# Mutating a minibinder against a MarR family regulator

The target is a MarR family winged helix-turn-helix transcriptional regulator from *Pseudonocardia*.

Target sequence: MIASTTAADLIEALRTIVRTGRGARQAALFGDLPGASVTTLVALDRHGEQRMGELAERLCVDPSVVSRQVATLARSGFVARRPDPVDGRAQLLGITDAGRDAIARYRGEWIGWVAQALEDWDDDDAHHLVVSLHRLADDLRQTAPAPSRPTLPHPTTPAAR

Starting minibinder sequence: DDDDDDEEEKDIIFIFYLLRAIAFKKENGNGDDEEEKRSMLRSLKEKTGNEEDVQALALILHF

The predicted pose of the binder on its target:
Amino acid sequence: MIASTTAADLIEALRTIVRTGRGARQAALFGDLPGASVTTLVALDRHGEQRMGELAERLCVDPSVVSRQVATLARSGFVARRPDPVDGRAQLLGITDAGRDAIARYRGEWIGWVAQALEDWDDDDAHHLVVSLHRLADDLRQTAPAPSRPTLPHPTTPAAR
Amino acid sequence: DDDDDDEEEKDIIFIFYLLRAIAFKKENGNGDDEEEKRSMLRSLKEKTGNEEDVQALALILHF
Repeated sequence: MIASTTAADLIEALRTIVRTGRGARQAALFGDLPGASVTTLVALDRHGEQRMGELAERLCVDPSVVSRQVATLARSGFVARRPDPVDGRAQLLGITDAGRDAIARYRGEWIGWVAQALEDWDDDDAHHLVVSLHRLADDLRQTAPAPSRPTLPHPTTPAAR
Repeated sequence: DDDDDDEEEKDIIFIFYLLRAIAFKKENGNGDDEEEKRSMLRSLKEKTGNEEDVQALALILHF
């Protein structure tokens, strides 16, 4: 059993990491691929050609947001449009070879940034962190908090016991 | 006020969904339980309304 102050410190450490990652993505610190558009491009790489509506549904993102991201990606040469052969009024969106290369650069730059930030770490210590983060994820998933509560560090909904 | 309580709550909710996604990917790799992925994304969107966080979670789930 861990102390409540340890649990609170853990949550605050995780908040700091999340805010750092948001800052990096918003500042476009990685490559020539806009951070907000990376997800859209990865979905096209993983699932193939799809319509705008299918992509928005898959990512659970407003269609107007996806449309703007696709326009940006197309201007950069990372996405191509073609008429859907089944319904010529619809367009299919597909990733290009340049788009796949952009994903690889994005991944390499993100990894490189982390590796440089941790360059003084013993590799075994970094590996132990990875294992601990997976264990944390598993333990918290099995104890998922009650829905619709704004304060999440401790579930406030009585559990069946 | 840079420390809006609303933002703290959204951060905490997002953290819990990130950890769920990490656990999901460990068990499934890049598995094809697309309904589970959409369910997580939909729930995060309903609870926070933060489009950027939803896209970040989607990246983790699909990458």

All structures and binding outcomes here are predictions from computed complexes of the two proteins, not measurements.

## 1. E8→W and K47→L

Following E8→W and K47→L, predicted affinity stays about level with the starting design, our first template. In binder helix 1, W8 keeps the glutamate's contact with target R15, adds a hydrogen bond to target E12, and lies against target P153, H154 and P155. In helix 2, L47 meets target S148 and R149, where the lysine met P147. Much of the new contact is with the target's proline-rich tail, which may be too mobile to offer a firm hold. Neither mutation is kept.

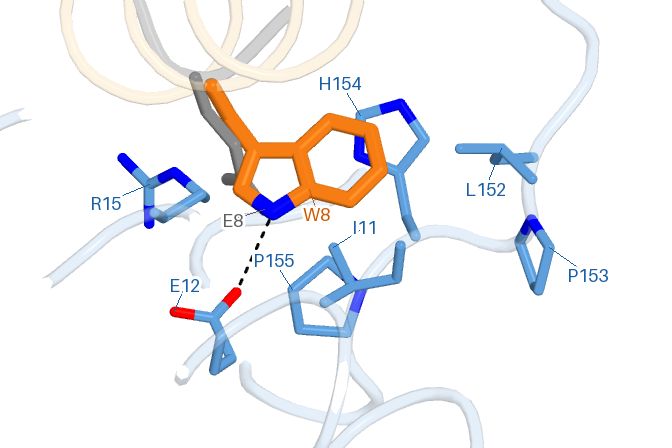
Binder E8→W near target E12, R15 and P153 to P155, with the old side chain gray, the new one orange and target residues blue. Each close-up shows one of several predicted models, with close polar atoms joined by dashes; the text goes by what most predictions agree on, which may be fewer bonds.

## 2. D11→Y, I13→M and V54→I

The D11→Y, I13→M, V54→I variant's predicted affinity falls sharply, and it cannot be placed on the target with confidence. In the template, binder D11 forms salt bridges from helix 1 to target R15 and R22, which a neutral tyrosine cannot reproduce. Binder I13 has no consistent partner, and V54 in helix 3 only grazes target L59 and C60. The lost charge is a plausible cause, though it is not tested alone. The template stays.

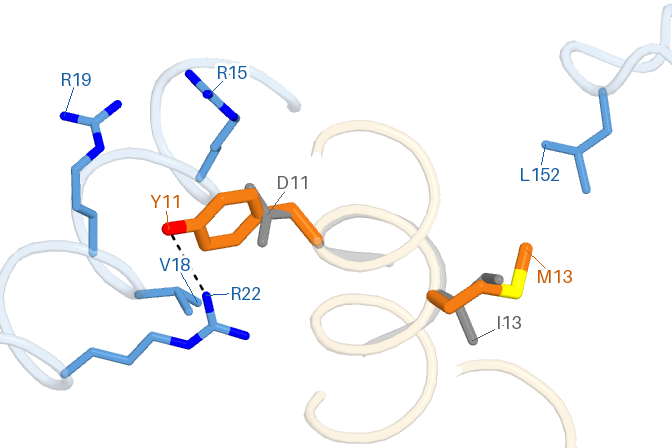
Binder D11→Y and I13→M, with target R15, V18, R19, R22 and L152.

## 3. E8→V, K26→R and Q55→N

In binder helices 1 and 3, E8→V, K26→R and Q55→N are predicted to strengthen binding. V8 still rests on target R15, and R26 preserves the lysine's contact with target H134 and salt bridge to D138.

The clearest change is at binder position 55. Glutamine touched target V61 and hydrogen-bonded to Q69. The shorter asparagine instead hydrogen-bonds to target R25, T39 and the backbone of A36, while its own backbone still bonds to T39. This closer polar fit may explain the gain, although the other mutations could share the credit. This variant becomes the template.

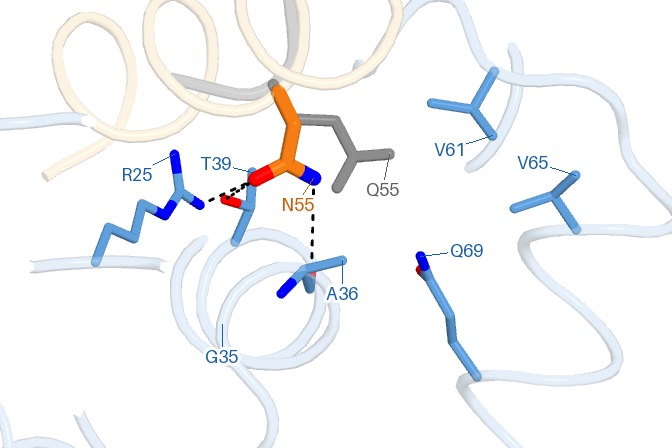
Binder Q55→N among target R25, A36, T39, V61 and Q69.

## 4. I13→F, F14→D and L19→W

By the model's reckoning, the I13→F, F14→D, L19→W variant is a much weaker binder than the template. No reliable complex emerges, so we can reason only from the old helix 1 contacts. Binder F14 covered target V18, L19 sat against target L136 and A137, and I13 had no regular partner. Aspartate would put a charge beside a nonpolar surface, and tryptophan may be too large for its site. All three mutations are dropped.

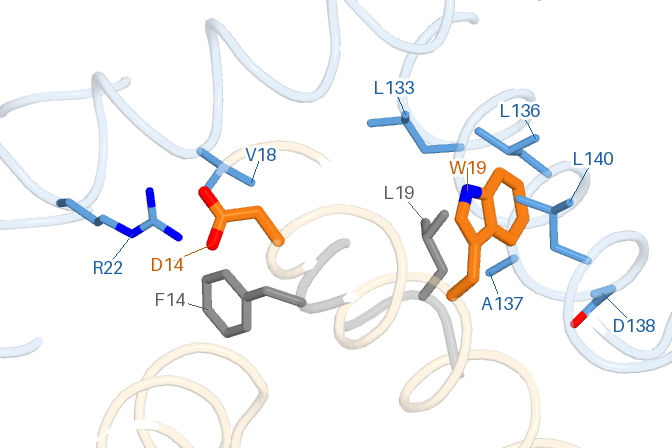
Binder L19→W and F14→D laid onto the template's pose, near target V18, L136 and A137.

## 5. A23→F and A56→S

With A23→F and A56→S, modeled affinity is roughly maintained. In binder helix 1, A23 touched target A137 and R141, whereas F23 touches D138 and R141. In helix 3, the serine hydroxyl turns a glancing contact with target R25 into a hydrogen bond. However, binder E27 loses its salt bridge to target R141, and binder R38 approaches the like-charged target R58. Gains and losses may cancel, and the template is unchanged.

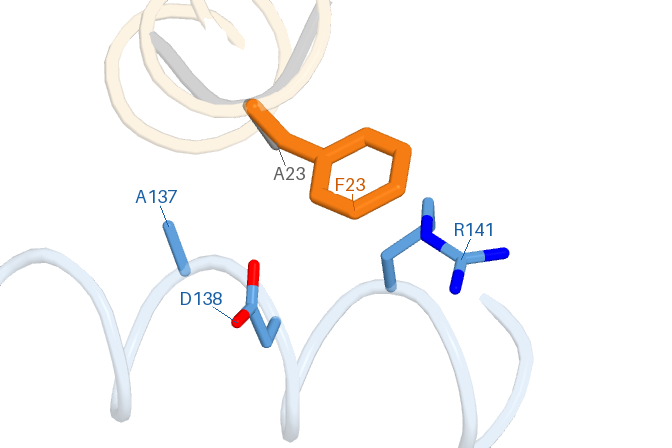
Binder A23→F beside target A137, D138 and R141.

## 6. F14→L, I15→N and D32→N

The F14→L, I15→N, D32→N variant's computed affinity decreases. Binder L14 still covers target V18, and loop position 32 makes no lasting contact before or after. Binder I15 lay against target L14, R15 and V18, while N15 keeps only L14 and V18. Burying an amide against these nonpolar side chains strips it of water without supplying hydrogen bonds, a likely source of the loss. The variant is set aside.

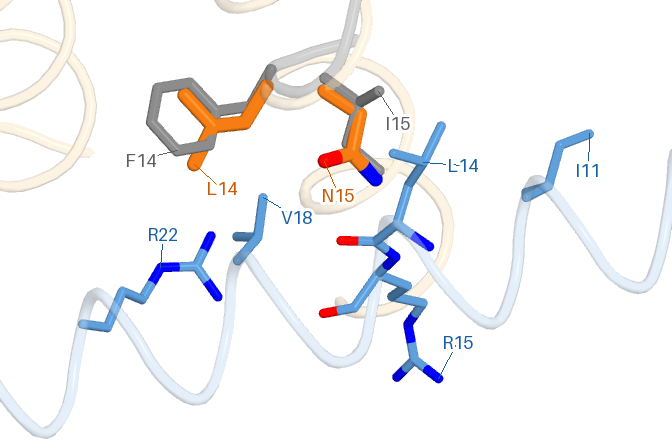
Binder I15→N and F14→L facing target L14, R15 and V18.

## 7. L19→F and L41→T

Replacing two binder leucines, L19→F and L41→T, is expected to leave binding about as it is. F19 keeps target L136 and A137 and extends to target L14, L133 and L140, so this hydrophobic patch appears to accept a phenyl ring. In helix 2, the smaller, more polar T41 keeps target C60 but loses target L59. One mutation could be masking the other, but the pair cannot tell us. Neither is carried forward.

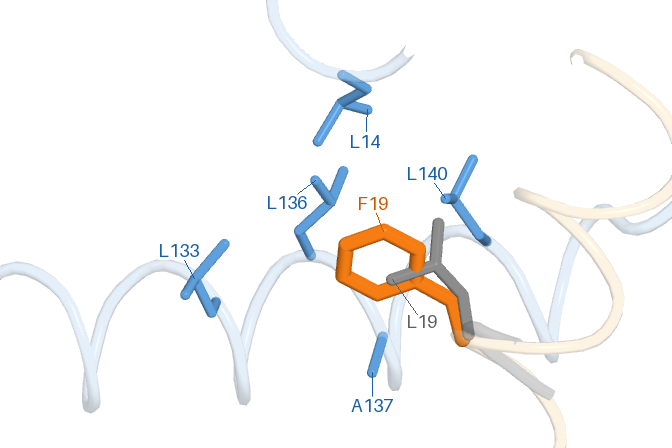
Binder L19→F among target L14, L133, L136, A137 and L140.

## 8. E27→F and E52→D

The model rates the E27→F, E52→D variant about as good a binder as the template. Binder loop residue E27 was attracted to target R141 but close to the like charge of D138. Phenylalanine touches both, with neither attraction nor repulsion of charge. In helix 3, D52 trades the glutamate's hydrogen bond to target Q26 for a salt bridge to target R25, which loses its hydrogen bond to binder N55. These look like even exchanges, and the template stands.

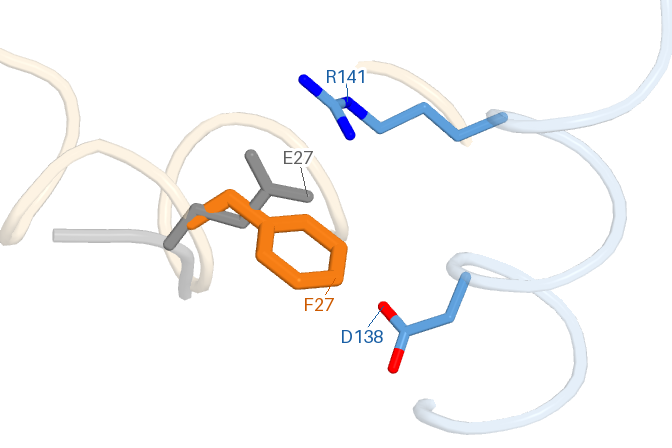
Binder E27→F next to target D138 and R141.

## 9. I15→A and F63→Q

After I15→A and F63→Q, predicted affinity increases relative to the template. Binder A15 retains target L14 but gives up R15 and V18. Around it, binder D11 gains contact with target R19, binder I12 with target R15, and binder L19 with target L14, suggesting that a small side chain lets helix 1 settle more snugly.

At the binder's C-terminus, F63 leaned on target V42, I103 and R107. Q63 instead hydrogen-bonds to target R107 and, through its backbone, to target R46, so a polar residue may suit this arginine-lined edge. Either mutation could drive the gain, and both enter the new template.

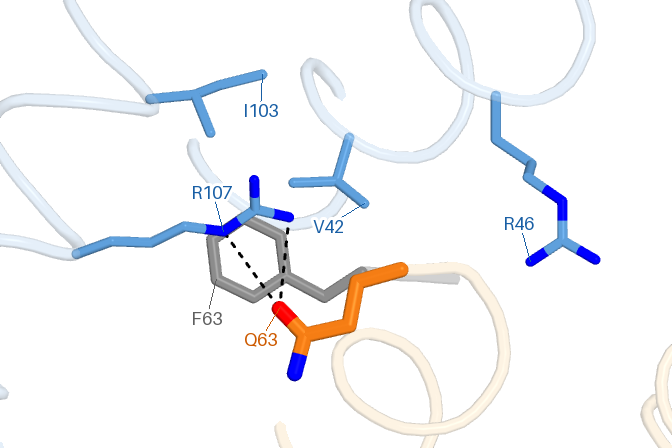
Binder F63→Q with target V42, R46, I103 and R107.

## 10. D6→E and F14→L

The D6→E, F14→L variant's modeled affinity is essentially maintained. Binder position 6 has no stable partner with either acid, and leucine takes over the phenylalanine's contact with target V18. Elsewhere, binder Q63 loses its hydrogen bond to target R107 while meeting target V42. Position 14 apparently does not need an aromatic ring, which adds to the suspicion on I15→N in variant 6. We keep the template.

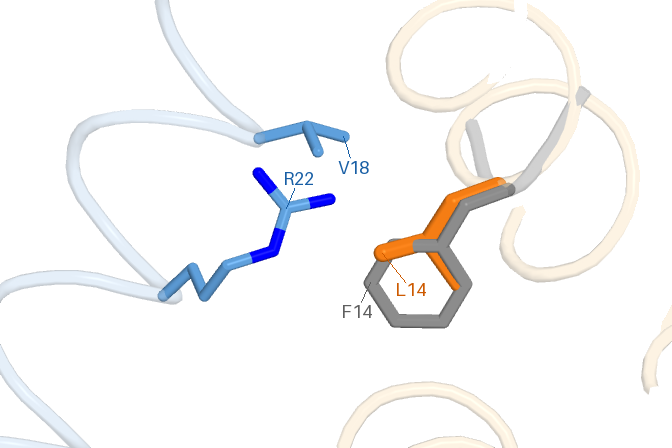
Binder F14→L near target V18 and R22.

## 11. D1→S, E9→F and F14→L

Toward the binder's N-terminus, D1→S, E9→F and F14→L leave predicted binding much the same. Position 1 makes no persistent contact either way, and binder L14 again meets target V18. F9 reaches target S148 and R149, where the template's E9 has no steady partner. As in variant 1, new contact with the target's tail brings no evident benefit, and the mutations are not retained.

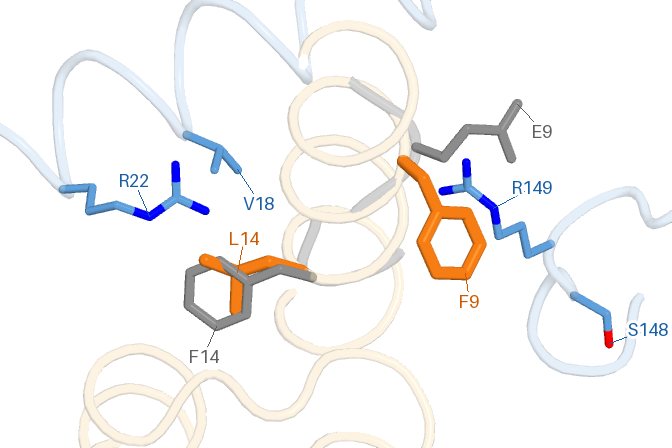
Binder E9→F and F14→L, with target V18, R22, S148 and R149.

## 12. D11→Y, L19→A and D53→E

As modeled, the D11→Y, L19→A, D53→E variant binds far more weakly than the template, with no dependable bound arrangement. Binder D11 paired with target R15, R19 and R22, and binder D53 reached R22 from helix 3. Binder L19 filled the space by target L14, L136 and A137. Tyrosine removes a charge, alanine removes hydrophobic bulk, and glutamate alters the reach of an acid. D11→Y again accompanies a large loss, but any of these could contribute. None is kept.

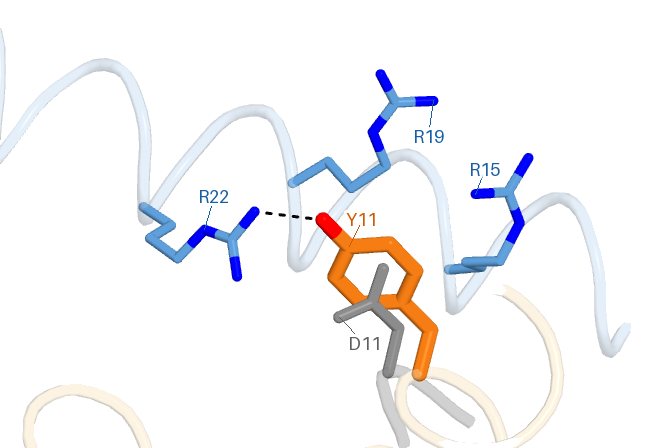
Binder D11→Y beside target R15, R19 and R22.

## 13. I13→A, E34→A and L59→A

Computed affinity drops steeply following I13→A, E34→A and L59→A. Binder position 13 remains without a regular partner. In helix 2, A34 forfeits the salt bridge to target R58. In helix 3, binder L59 spanned target T39 and V42, but alanine reaches only T39. The lost charge pair and thinner packing are both reasonable explanations, and the truncations might also loosen the binder's own fold. The template is retained.

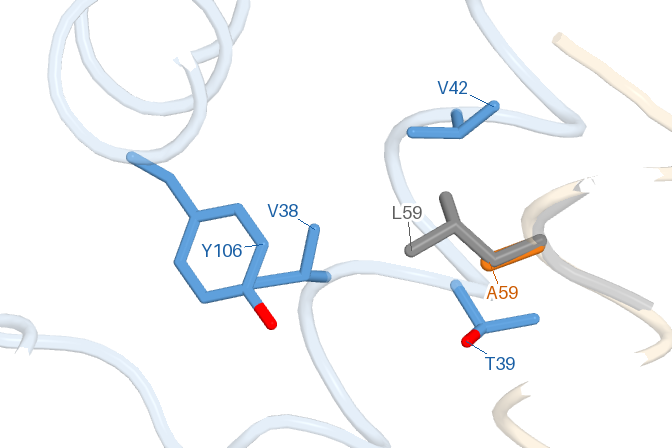
Binder L59→A near target V38, T39, V42 and Y106.

## 14. R26→W, N55→Y and L59→V

The R26→W, N55→Y, L59→V variant's predicted affinity decreases greatly. Binder W26 still touches target H134 but loses the hydrogen bond to it and the salt bridge to target D138. Y55 rests against target A36 and V61 and keeps the backbone bond to T39, without asparagine's side-chain hydrogen bonds. Binder V59 contacts target V38 and T39 but misses V42, as alanine did. Aromatic bulk seems a poor substitute for these polar pairings, though the valine may matter too. The variant is discarded.

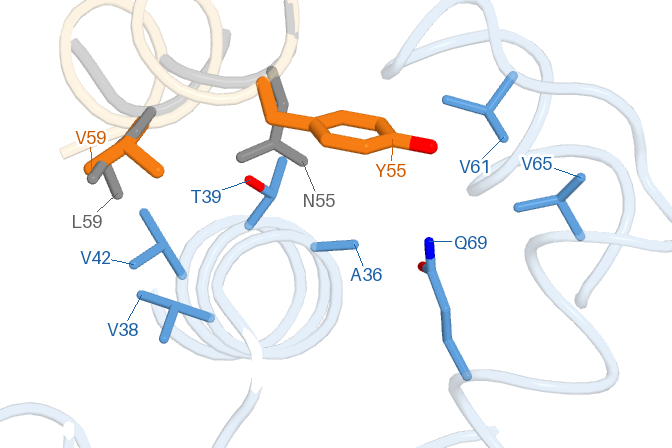
Binder N55→Y and L59→V among target A36, V38, T39, V42 and V61.

## 15. E9→L and L41→W

In binder helices 1 and 2, E9→L and L41→W are predicted to weaken binding severely, leaving the binder's placement uncertain. E9 had no consistent contact, and its position tolerated phenylalanine in variant 11. Suspicion therefore falls on binder position 41, where leucine fitted against target L59 and C60 and a rigid indole may not find room. The template stays.

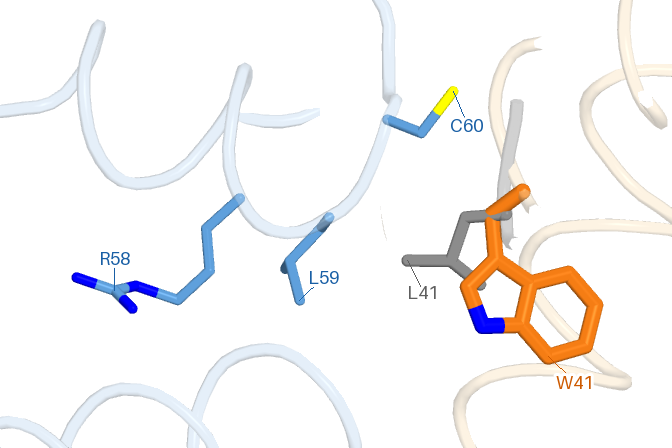
Binder L41→W superimposed on the template's pose, with target R58, L59 and C60.

## 16. D11→E, I12→E and L61→K

The model makes the D11→E, I12→E, L61→K variant a much weaker binder and gives it no trustworthy position on the target. Binder E11 keeps the charge that paired with target R15, R19 and R22, but its extra length may spoil the geometry. Binder I12 lay against target I11 and R15, so glutamate could bring a charge onto nonpolar surface. Binder L61, in helix 3, only brushed target R46. The causes cannot be separated, and no mutation is adopted.

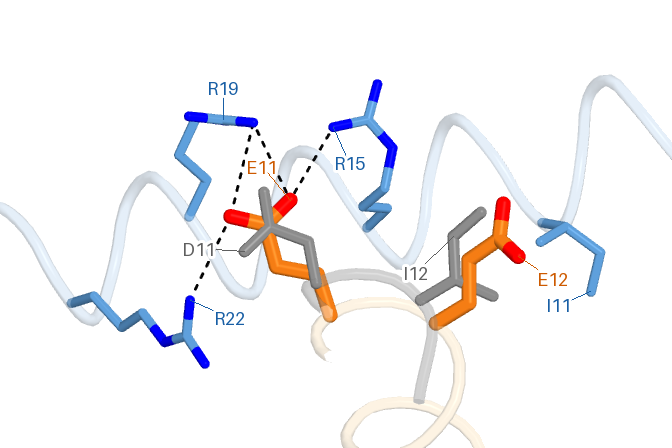
Binder D11→E and I12→E, with target I11, R15, R19 and R22.

## 17. F14→Y, L41→F and Q63→M

With F14→Y, L41→F and Q63→M, expected affinity falls far below the template's. Binder Y14 keeps target V18 and hydrogen-bonds to target R25, while binder N55 loses its bond to that arginine. F41 retains target C60 but loses target L59. M63 keeps the backbone bond to target R46 and swaps the R107 hydrogen bond for contact with target V42. Similar losses were tolerated in variants 7, 8 and 10, so the contacts do not readily explain so large a drop. The template is unchanged.

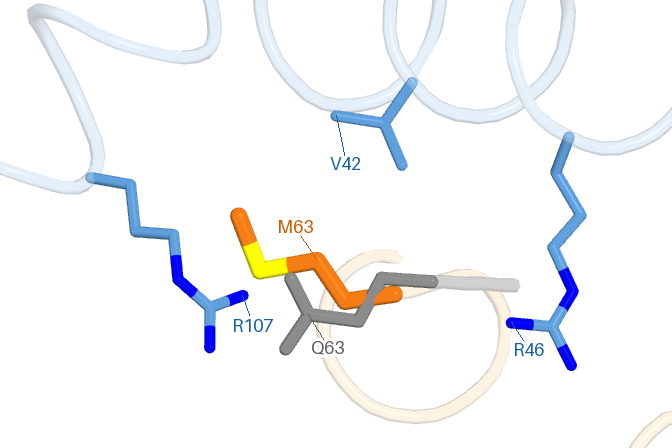
Binder Q63→M beside target V42, R46 and R107.

## What this target wants from a binder

The best design is variant 9, which carries E8→V, I15→A, K26→R, Q55→N and F63→Q. It is predicted to bind far better than the starting design, and its interface is modeled with confidence.

Final sequence: DDDDDDEVEKDIIFAFYLLRAIAFKRENGNGDDEEEKRSMLRSLKEKTGNEEDVNALALILHQ

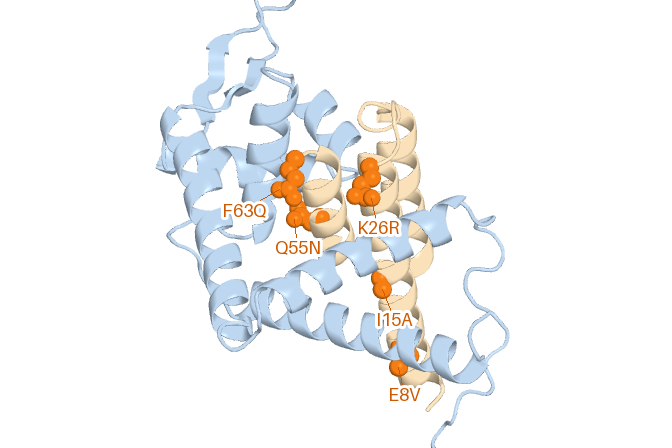
The final complex, with the target pale blue, the binder pale orange and side chains that differ from the start as orange spheres.

Because mutations always came in groups, the preferences at single positions are inferences. In binder helix 1, the predictions favor aspartate at 11 for target R15, R19 and R22, and a positive residue at 26 for target D138. Between them belongs a nonpolar face: isoleucine at 12, phenylalanine or leucine at 14 and 19, and a small alanine at 15.

In helix 2, they favor glutamate at 34 for target R58 and leucine at 41 for target L59 and C60. From helix 3 onward, they favor asparagine at 55 to hydrogen-bond with target R25, A36 and T39, leucine at 59 to reach target V42, and glutamine at 63 near target R46 and R107.

The predictions argue against charges or amides on helix 1's nonpolar face, aromatic residues at binder positions 11, 26, 41 and 55, tryptophan or alanine at 19, and shorter side chains at 59. Extra contact with the target's tail brings no predicted gain.